Tuning a nanobody against prefoldin subunit 4

The target is prefoldin subunit 4 from Magnoliopsida: MQQGGGSESEVTWEDQQNINKFSRLNNRFHELEDEIRTAKETNDNLEDASNELILSDDDVIRFQIGEVFAHIPKEEVEGRLEQMKEENVEHLKKLEEEKDSIVAQMAELKKILYGKFKDSINLEDD

The starting nanobody, numbered sequentially along its chain, is: QVQLVESGGGLVQAGGSLRLSCAASGRTDSIKIMGWFRQAPGKEREFVAAIRLLLGIEYYADSVKGRFTISRDNAKNTVYLQMNSLKPEDTAVYYCAARDPYSTNIGSRSKYDYWGQGTQVTVSS

In silico complex, binder last:
Amino acid sequence: MQQGGGSESEVTWEDQQNINKFSRLNNRFHELEDEIRTAKETNDNLEDASNELILSDDDVIRFQIGEVFAHIPKEEVEGRLEQMKEENVEHLKKLEEEKDSIVAQMAELKKILYGKFKDSINLEDD
Amino acid sequence: QVQLVESGGGLVQAGGSLRLSCAASGRTDSIKIMGWFRQAPGKEREFVAAIRLLLGIEYYADSVKGRFTISRDNAKNTVYLQMNSLKPEDTAVYYCAARDPYSTNIGSRSKYDYWGQGTQVTVSS
Repeated sequence: MQQGGGSESEVTWEDQQNINKFSRLNNRFHELEDEIRTAKETNDNLEDASNELILSDDDVIRFQIGEVFAHIPKEEVEGRLEQMKEENVEHLKKLEEEKDSIVAQMAELKKILYGKFKDSINLEDD
Repeated sequence: QVQLVESGGGLVQAGGSLRLSCAASGRTDSIKIMGWFRQAPGKEREFVAAIRLLLGIEYYADSVKGRFTISRDNAKNTVYLQMNSLKPEDTAVYYCAARDPYSTNIGSRSKYDYWGQGTQVTVSS
């Protein structure tokens, strides 16, 4: 007696876990793209501030820090900006590494799922 | 698109104080610097003050240093200009301005992409 549901489009538990993992990775990938864009914008902002500081004749720079205002020597501001740039570059490096790892994992899942489901599944953005 | 709306202008005696406000709305996440310019009758619009919204670094024209203070409240997308020890030569229309492009010359009006309609400040003797 032939059982219904013997087609190759049948989804096993393992297939469902791979599809769910791909979906989670895809969501994290897009979050990472936004975070990377923000980190690059922050780097540009810090670079612009450093360049403007080079052109300044002021010995002391005024800041608003929360609800507090401060006057900080120019050379200290230069040091703070350099430290923030170094931290942001390290942050961006970690984000790019995570992105590379996710891309590799998604590529492996694509190989498995397209290998089984062929044209029955679409794992492409856009 | 960003919209800037100024408030707080008015008439004040020399030596007095005023506080201007500028509320930003629209796509405010792209704005990195906000500031104030002013234009007296017959003169070109001139830089007054600016602040980097992320870093809090303040910039001032020489003519207002020590008398004016710029501040921001990022939660409200608003910047303020506290004007103390006002002089008749401070009389002008004050414009809020905002920019996205990263470049030097923070006081150059050509670098600002968004402008408010202006608020009149009049300082009488």

All structures and binding changes described here are computed predictions, not experimental observations.

The binder's Glu58 forms a salt bridge with target Arg62 and lies against Phe63 and Phe69, while the backbones of binder Ser103 and Asn105 hydrogen-bond to target Asp48 and Glu52. Are Glu58→Leu, Ser103→Gly and Asn105→Gly likely to strengthen binding? Yes, the predicted gain is large, and this candidate becomes the working design. Leu58 gives up the salt bridge but keeps a backbone pairing with target Arg62 and touches Phe63, Gln64 and Phe69. The glycines preserve their backbone bonds. Leucine plausibly suits this aromatic patch better than a charge does, though the glycines may share the credit.

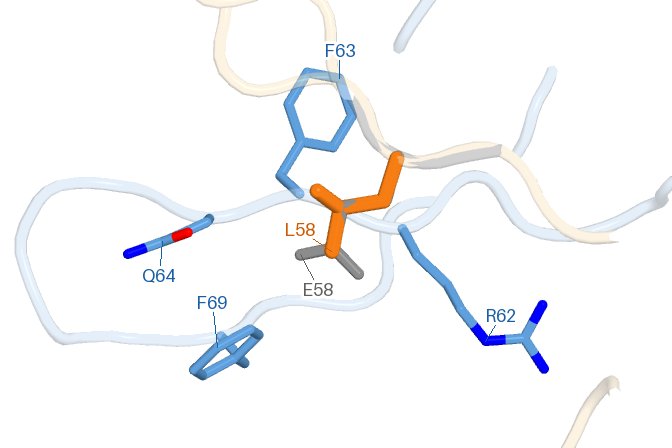
Glu58→Leu beside target Arg62, Phe63, Gln64 and Phe69, with the old side chain gray, the new one orange and target residues blue. Dashes in these pictures mark polar contacts in a single prediction; the description keeps to bonds found in a majority of the models.

Binder Leu54 grazes target Thr42 and Asn45, Gly56 pairs with the backbone of target Gln64, and Tyr102 and Ile106 touch target Asp44 and Glu52, respectively. What do Leu54→Tyr, Gly56→Asn, Tyr102→Arg and Ile106→Val do to binding? They are predicted to improve it, and all are carried forward. Tyr54 rests on target Asn45 and Leu46, Asn56 adds contact with Gln64, and Val106 behaves like its predecessor. Arg102 forms salt bridges with target Asp44 and Asp48, so matching the charge of this acidic helix probably contributes.

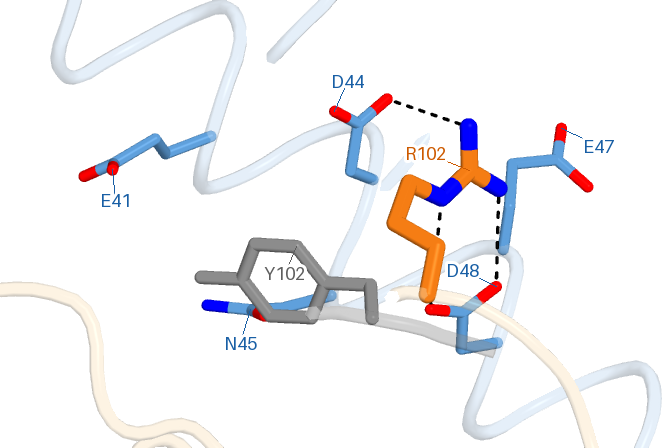
Tyr102→Arg near target Asp44, Glu47 and Asp48.

Binder Lys32 makes a salt bridge with target Glu41. Does Lys32→Arg push affinity up or down? Neither, according to the prediction, so lysine stays. Arginine keeps the bridge and reaches target Asn45, while binder Tyr54 loses its contact there, which may make for an even trade.

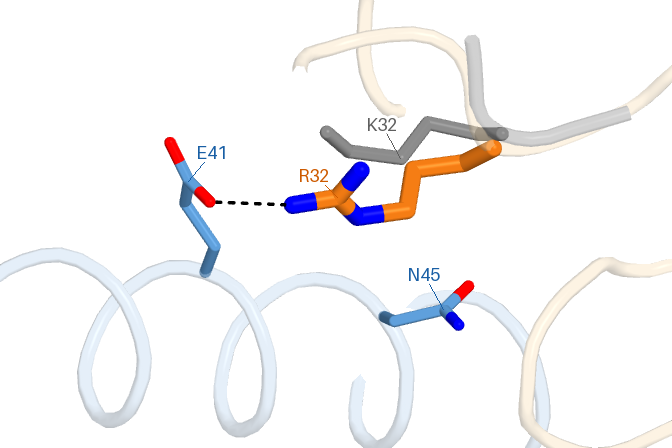
Lys32→Arg with target Glu41 and Asn45.

Binder Lys32 and Arg102 pair with the target's acidic helix, and Leu58 covers its aromatic patch. Is the interaction likely to be reinforced by Lys32→Gln, Leu58→Glu and Arg102→Leu? No, it is predicted to be badly undermined, and the candidate is dropped. No reliable bound structure emerges. Removing positive charges from beside the helix and returning an acid to the patch could both hurt.

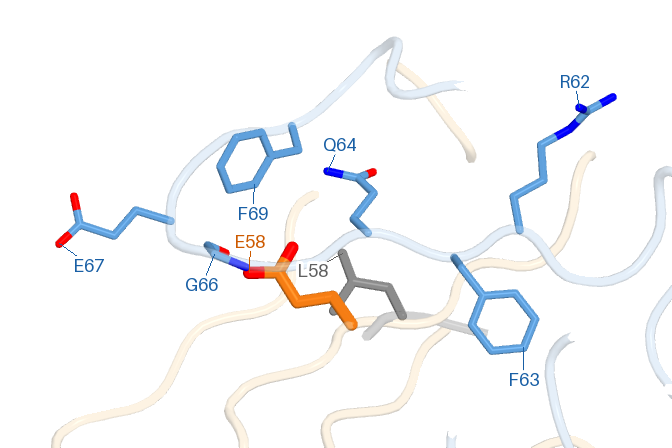
Leu58→Glu with target Arg62, Phe63, Gln64 and Phe69.

Binder Asn56 touches target Gln64 and pairs with its backbone. Is Asn56→Asp likely to strengthen binding? No, the prediction is neutral, and asparagine remains. Aspartate makes the same contacts, which suggests that the backbone bond matters more here than the choice between amide and acid.

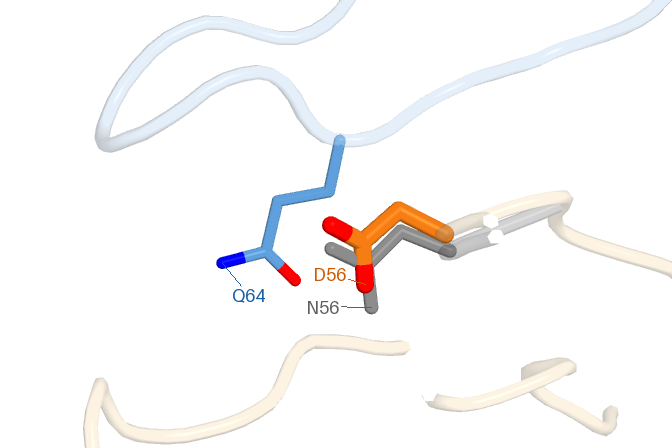
Asn56→Asp next to target Gln64.

Binder Tyr54 sits against target Asn45 and Leu46. What does Tyr54→Phe mean for binding? A predicted improvement, so it joins the working design. Phe54 touches the same residues, and binder Arg52 gains contact with target Asp48. Only a hydroxyl has been removed, so the likely explanation is that a less polar ring is easier to bury beside the target's leucine.

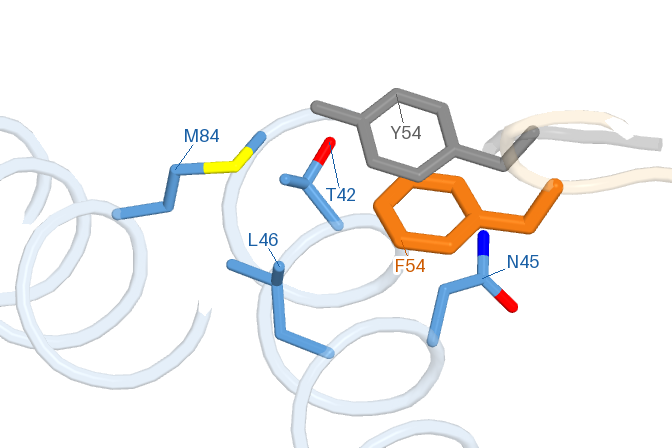
Tyr54→Phe among target Thr42, Asn45, Leu46 and Met84.

Along the target helix that binder Phe54 touches, Arg102 now bridges to target Asp44, Glu47 and Asp48, and Thr104 meets target Asn51, Glu52 and Leu55. Which way do Phe54→Ile, Arg102→Ser and Thr104→Lys move affinity? Sharply down in the model, so none is kept. Ile54 loses target Leu46, Lys104 touches only Asn51, and Ser102 hydrogen-bonds to Asp48 but cannot form salt bridges. Lost charge pairing and thinner packing are both plausible causes.

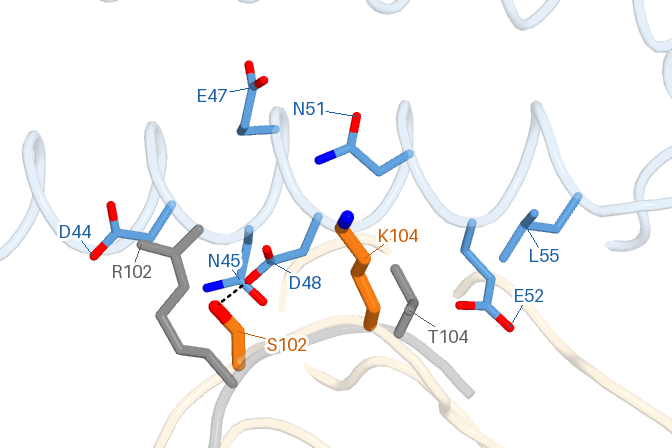
Arg102→Ser and Thr104→Lys along target Asp44, Glu47, Asp48, Asn51 and Leu55.

The binder's own Leu55 brushes target Phe63, Gln64, Leu81 and Met84, while its Leu58 lies on the aromatic patch and its Thr104 on the helix. Would Leu55→Phe, Leu58→Thr and Thr104→Phe reinforce the interaction? No, predicted binding is far weaker, and the working design stands. Phe55 settles against target Leu46, Phe63, Leu81 and Met84, and Phe104 keeps threonine's partners. Thr58, however, retains only hydrogen bonds to the backbone of target Arg62. Uncovering the patch may outweigh the added packing, or the new rings may fit poorly.

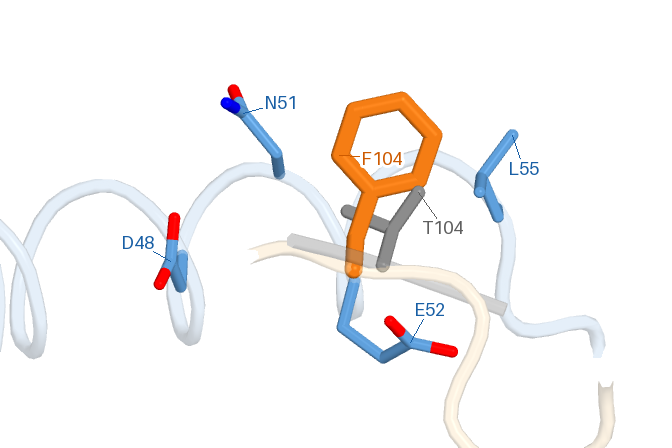
Thr104→Phe beside target Asp48, Asn51, Glu52 and Leu55.

Binder Phe54 contacts target Asn45 and Leu46, Asn56 holds target Gln64, and Leu58 spans the aromatic patch. Are Phe54→Leu, Asn56→Gly and Leu58→Thr likely to tighten binding? No, they are expected to weaken it greatly and are set aside. Leu54 trades target Leu46 for Thr42, Gly56 keeps only its backbone pairing, and Thr58 again leaves the target's rings. Backbone bonds alone seem unable to replace side-chain packing.

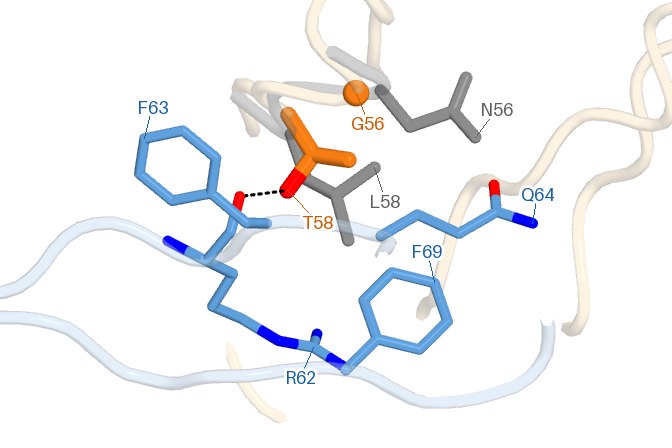
Leu58→Thr and Asn56→Gly with target Arg62, Phe63, Gln64 and Phe69.

Binder Arg52 lies over target Asp48 and Ala49 and forms a salt bridge with Glu52, while binder Arg102 grips the same helix and Leu58 the patch. How does binding respond to Arg52→Gly, Leu58→Gln and Arg102→Leu? It is predicted to suffer severely, and the candidate is discarded. The model cannot place this binder with confidence, so blaming the missing arginines or the polar glutamine is only an inference.

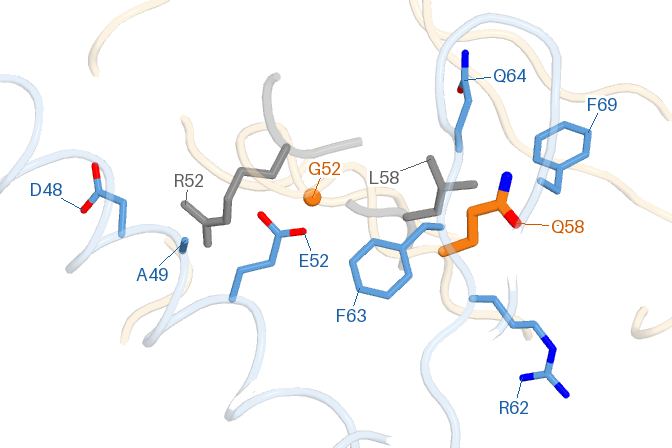
Leu58→Gln and Arg52→Gly with target Asp48, Glu52, Phe63 and Phe69.

Binder Gly105 hydrogen-bonds through its backbone to target Glu52, while Phe54 and Leu58 cover target Leu46 and the aromatic patch. Do Phe54→Leu, Leu58→Thr and Gly105→Asn raise or lower affinity? They lower the computed affinity a great deal and are not adopted. Asn105 keeps the backbone bond, but Leu54 and Thr58 shed the same hydrophobic contacts as before, making them the likelier culprits.

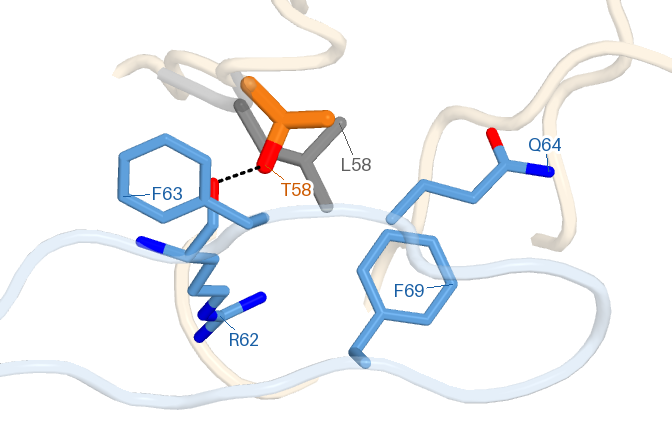
Leu58→Thr facing target Arg62, Phe63, Gln64 and Phe69.

On the target helix, binder Arg52 and Arg102 supply salt bridges, Phe54 supplies packing, and Gly103 makes a backbone bond to target Asp48. Is the interaction likely to gain from Arg52→Glu, Phe54→Lys, Arg102→Phe and Gly103→Ser? No, a large loss is predicted, and the working design is unchanged. The bound arrangement is too uncertain to read, but replacing the arginines with an acid and a neutral ring should suit an acidic surface poorly.

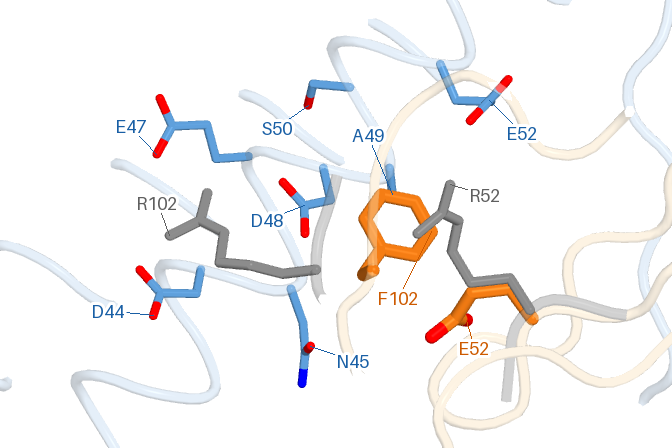
Arg102→Phe and Arg52→Glu, laid onto the working design's pose, near target Asp44, Glu47, Asp48 and Glu52.

Binder Arg52 and Val106 both engage target Glu52, Asn56 pairs with target Gln64, and binder Leu55 skims the hydrophobic surface around target Leu81. Could Arg52→Asn, Leu55→His, Asn56→Lys and Val106→His strengthen binding? No, modelled binding is much weaker, and these are left behind too. Again there is no trustworthy structure. Losing an arginine near the acids and putting histidine on a greasy surface are possible reasons.

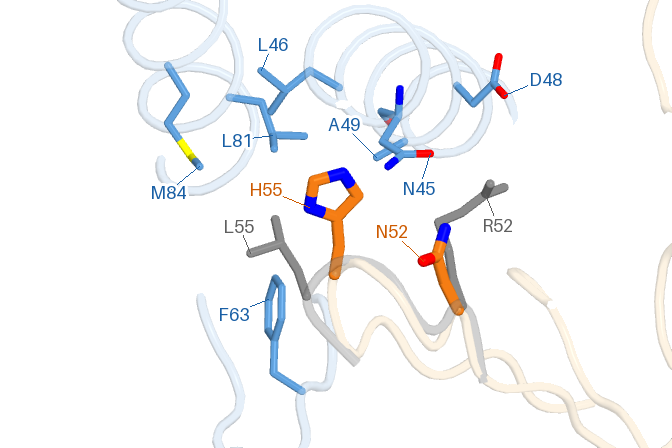
Arg52→Asn and Leu55→His, laid onto the working design's pose, near target Leu46, Asp48, Phe63 and Met84.

Binder Val106 touches target Glu52 and hydrogen-bonds to it through the backbone. What is the effect of Val106→Ile on binding? Essentially none is predicted, so valine stays. Isoleucine preserves these contacts, and its extra carbon appears to add little.

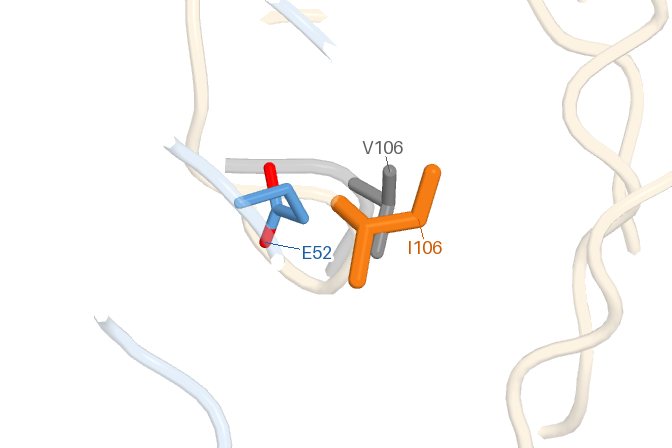
Val106→Ile beside target Glu52.

Binder Ile57 rests on target Phe63, while Phe54, Thr104 and Val106 line the target helix from Asn45 to Leu55. Do Phe54→Tyr, Ile57→Phe, Thr104→Asp and Val106→Ile send affinity up or down? Down, the model predicts, and the candidate is passed over. Phe57 reaches further, adding target Leu53, Ile61, Val77 and Leu81, and Tyr54 keeps the same partners. But Asp104 touches only target Leu55, and binder Gly103 and Ile106 lose their backbone bonds to the helix. The restored hydroxyl and an acid near target Glu52 may outweigh whatever Phe57 offers.

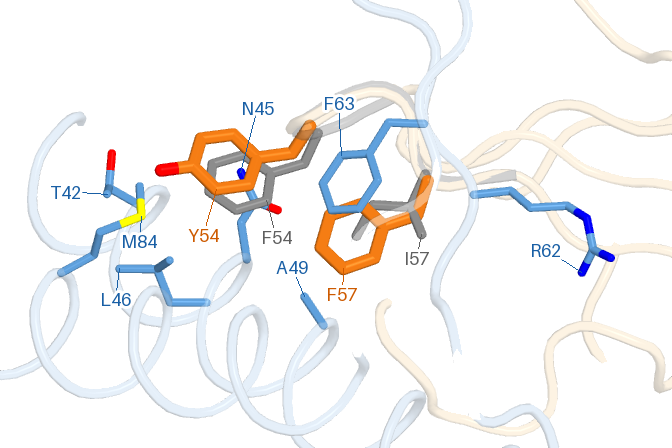
Ile57→Phe and Phe54→Tyr with target Asn45, Leu46, Phe63 and Met84.

The best design overall, predicted to bind far better than the start, carries Leu54→Phe, Gly56→Asn, Glu58→Leu, Tyr102→Arg, Ser103→Gly, Asn105→Gly and Ile106→Val: QVQLVESGGGLVQAGGSLRLSCAASGRTDSIKIMGWFRQAPGKEREFVAAIRLFLNILYYADSVKGRFTISRDNAKNTVYLQMNSLKPEDTAVYYCAARDPRGTGVGSRSKYDYWGQGTQVTVSS

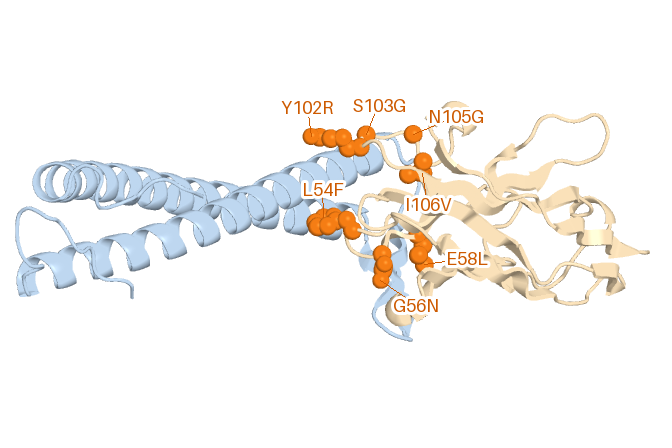
The final complex, with the target pale blue, the binder pale orange and the side chains that differ from the start as orange spheres.

The predictions favor a binder that engages both a strand and a helix of this target. At the strand, CDR2 positions 56 and 58 pair with the backbones of target Gln64 and Arg62. Position 56 accepts asparagine or aspartate, while 58 appears to want leucine over target Phe63 and Phe69. At binder position 54, against target Asn45 and Leu46, phenylalanine beats tyrosine, the only gain traced to a single substitution.

Along the acidic helix, the predictions favor arginines at binder positions 52 and 102, facing target Asp44, Glu47, Asp48 and Glu52. The neighboring CDR3 residues do well when compact and uncharged: glycines at 103 and 105 making backbone bonds, threonine at 104, and valine or isoleucine at 106. The substitutions to avoid are those that remove either arginine, make position 58 polar, or put charge or bulk at 104, though each was tried only in combination. Extra hydrophobic contacts at binder positions 55 or 57 do not rescue predicted binding in the candidates that gain them.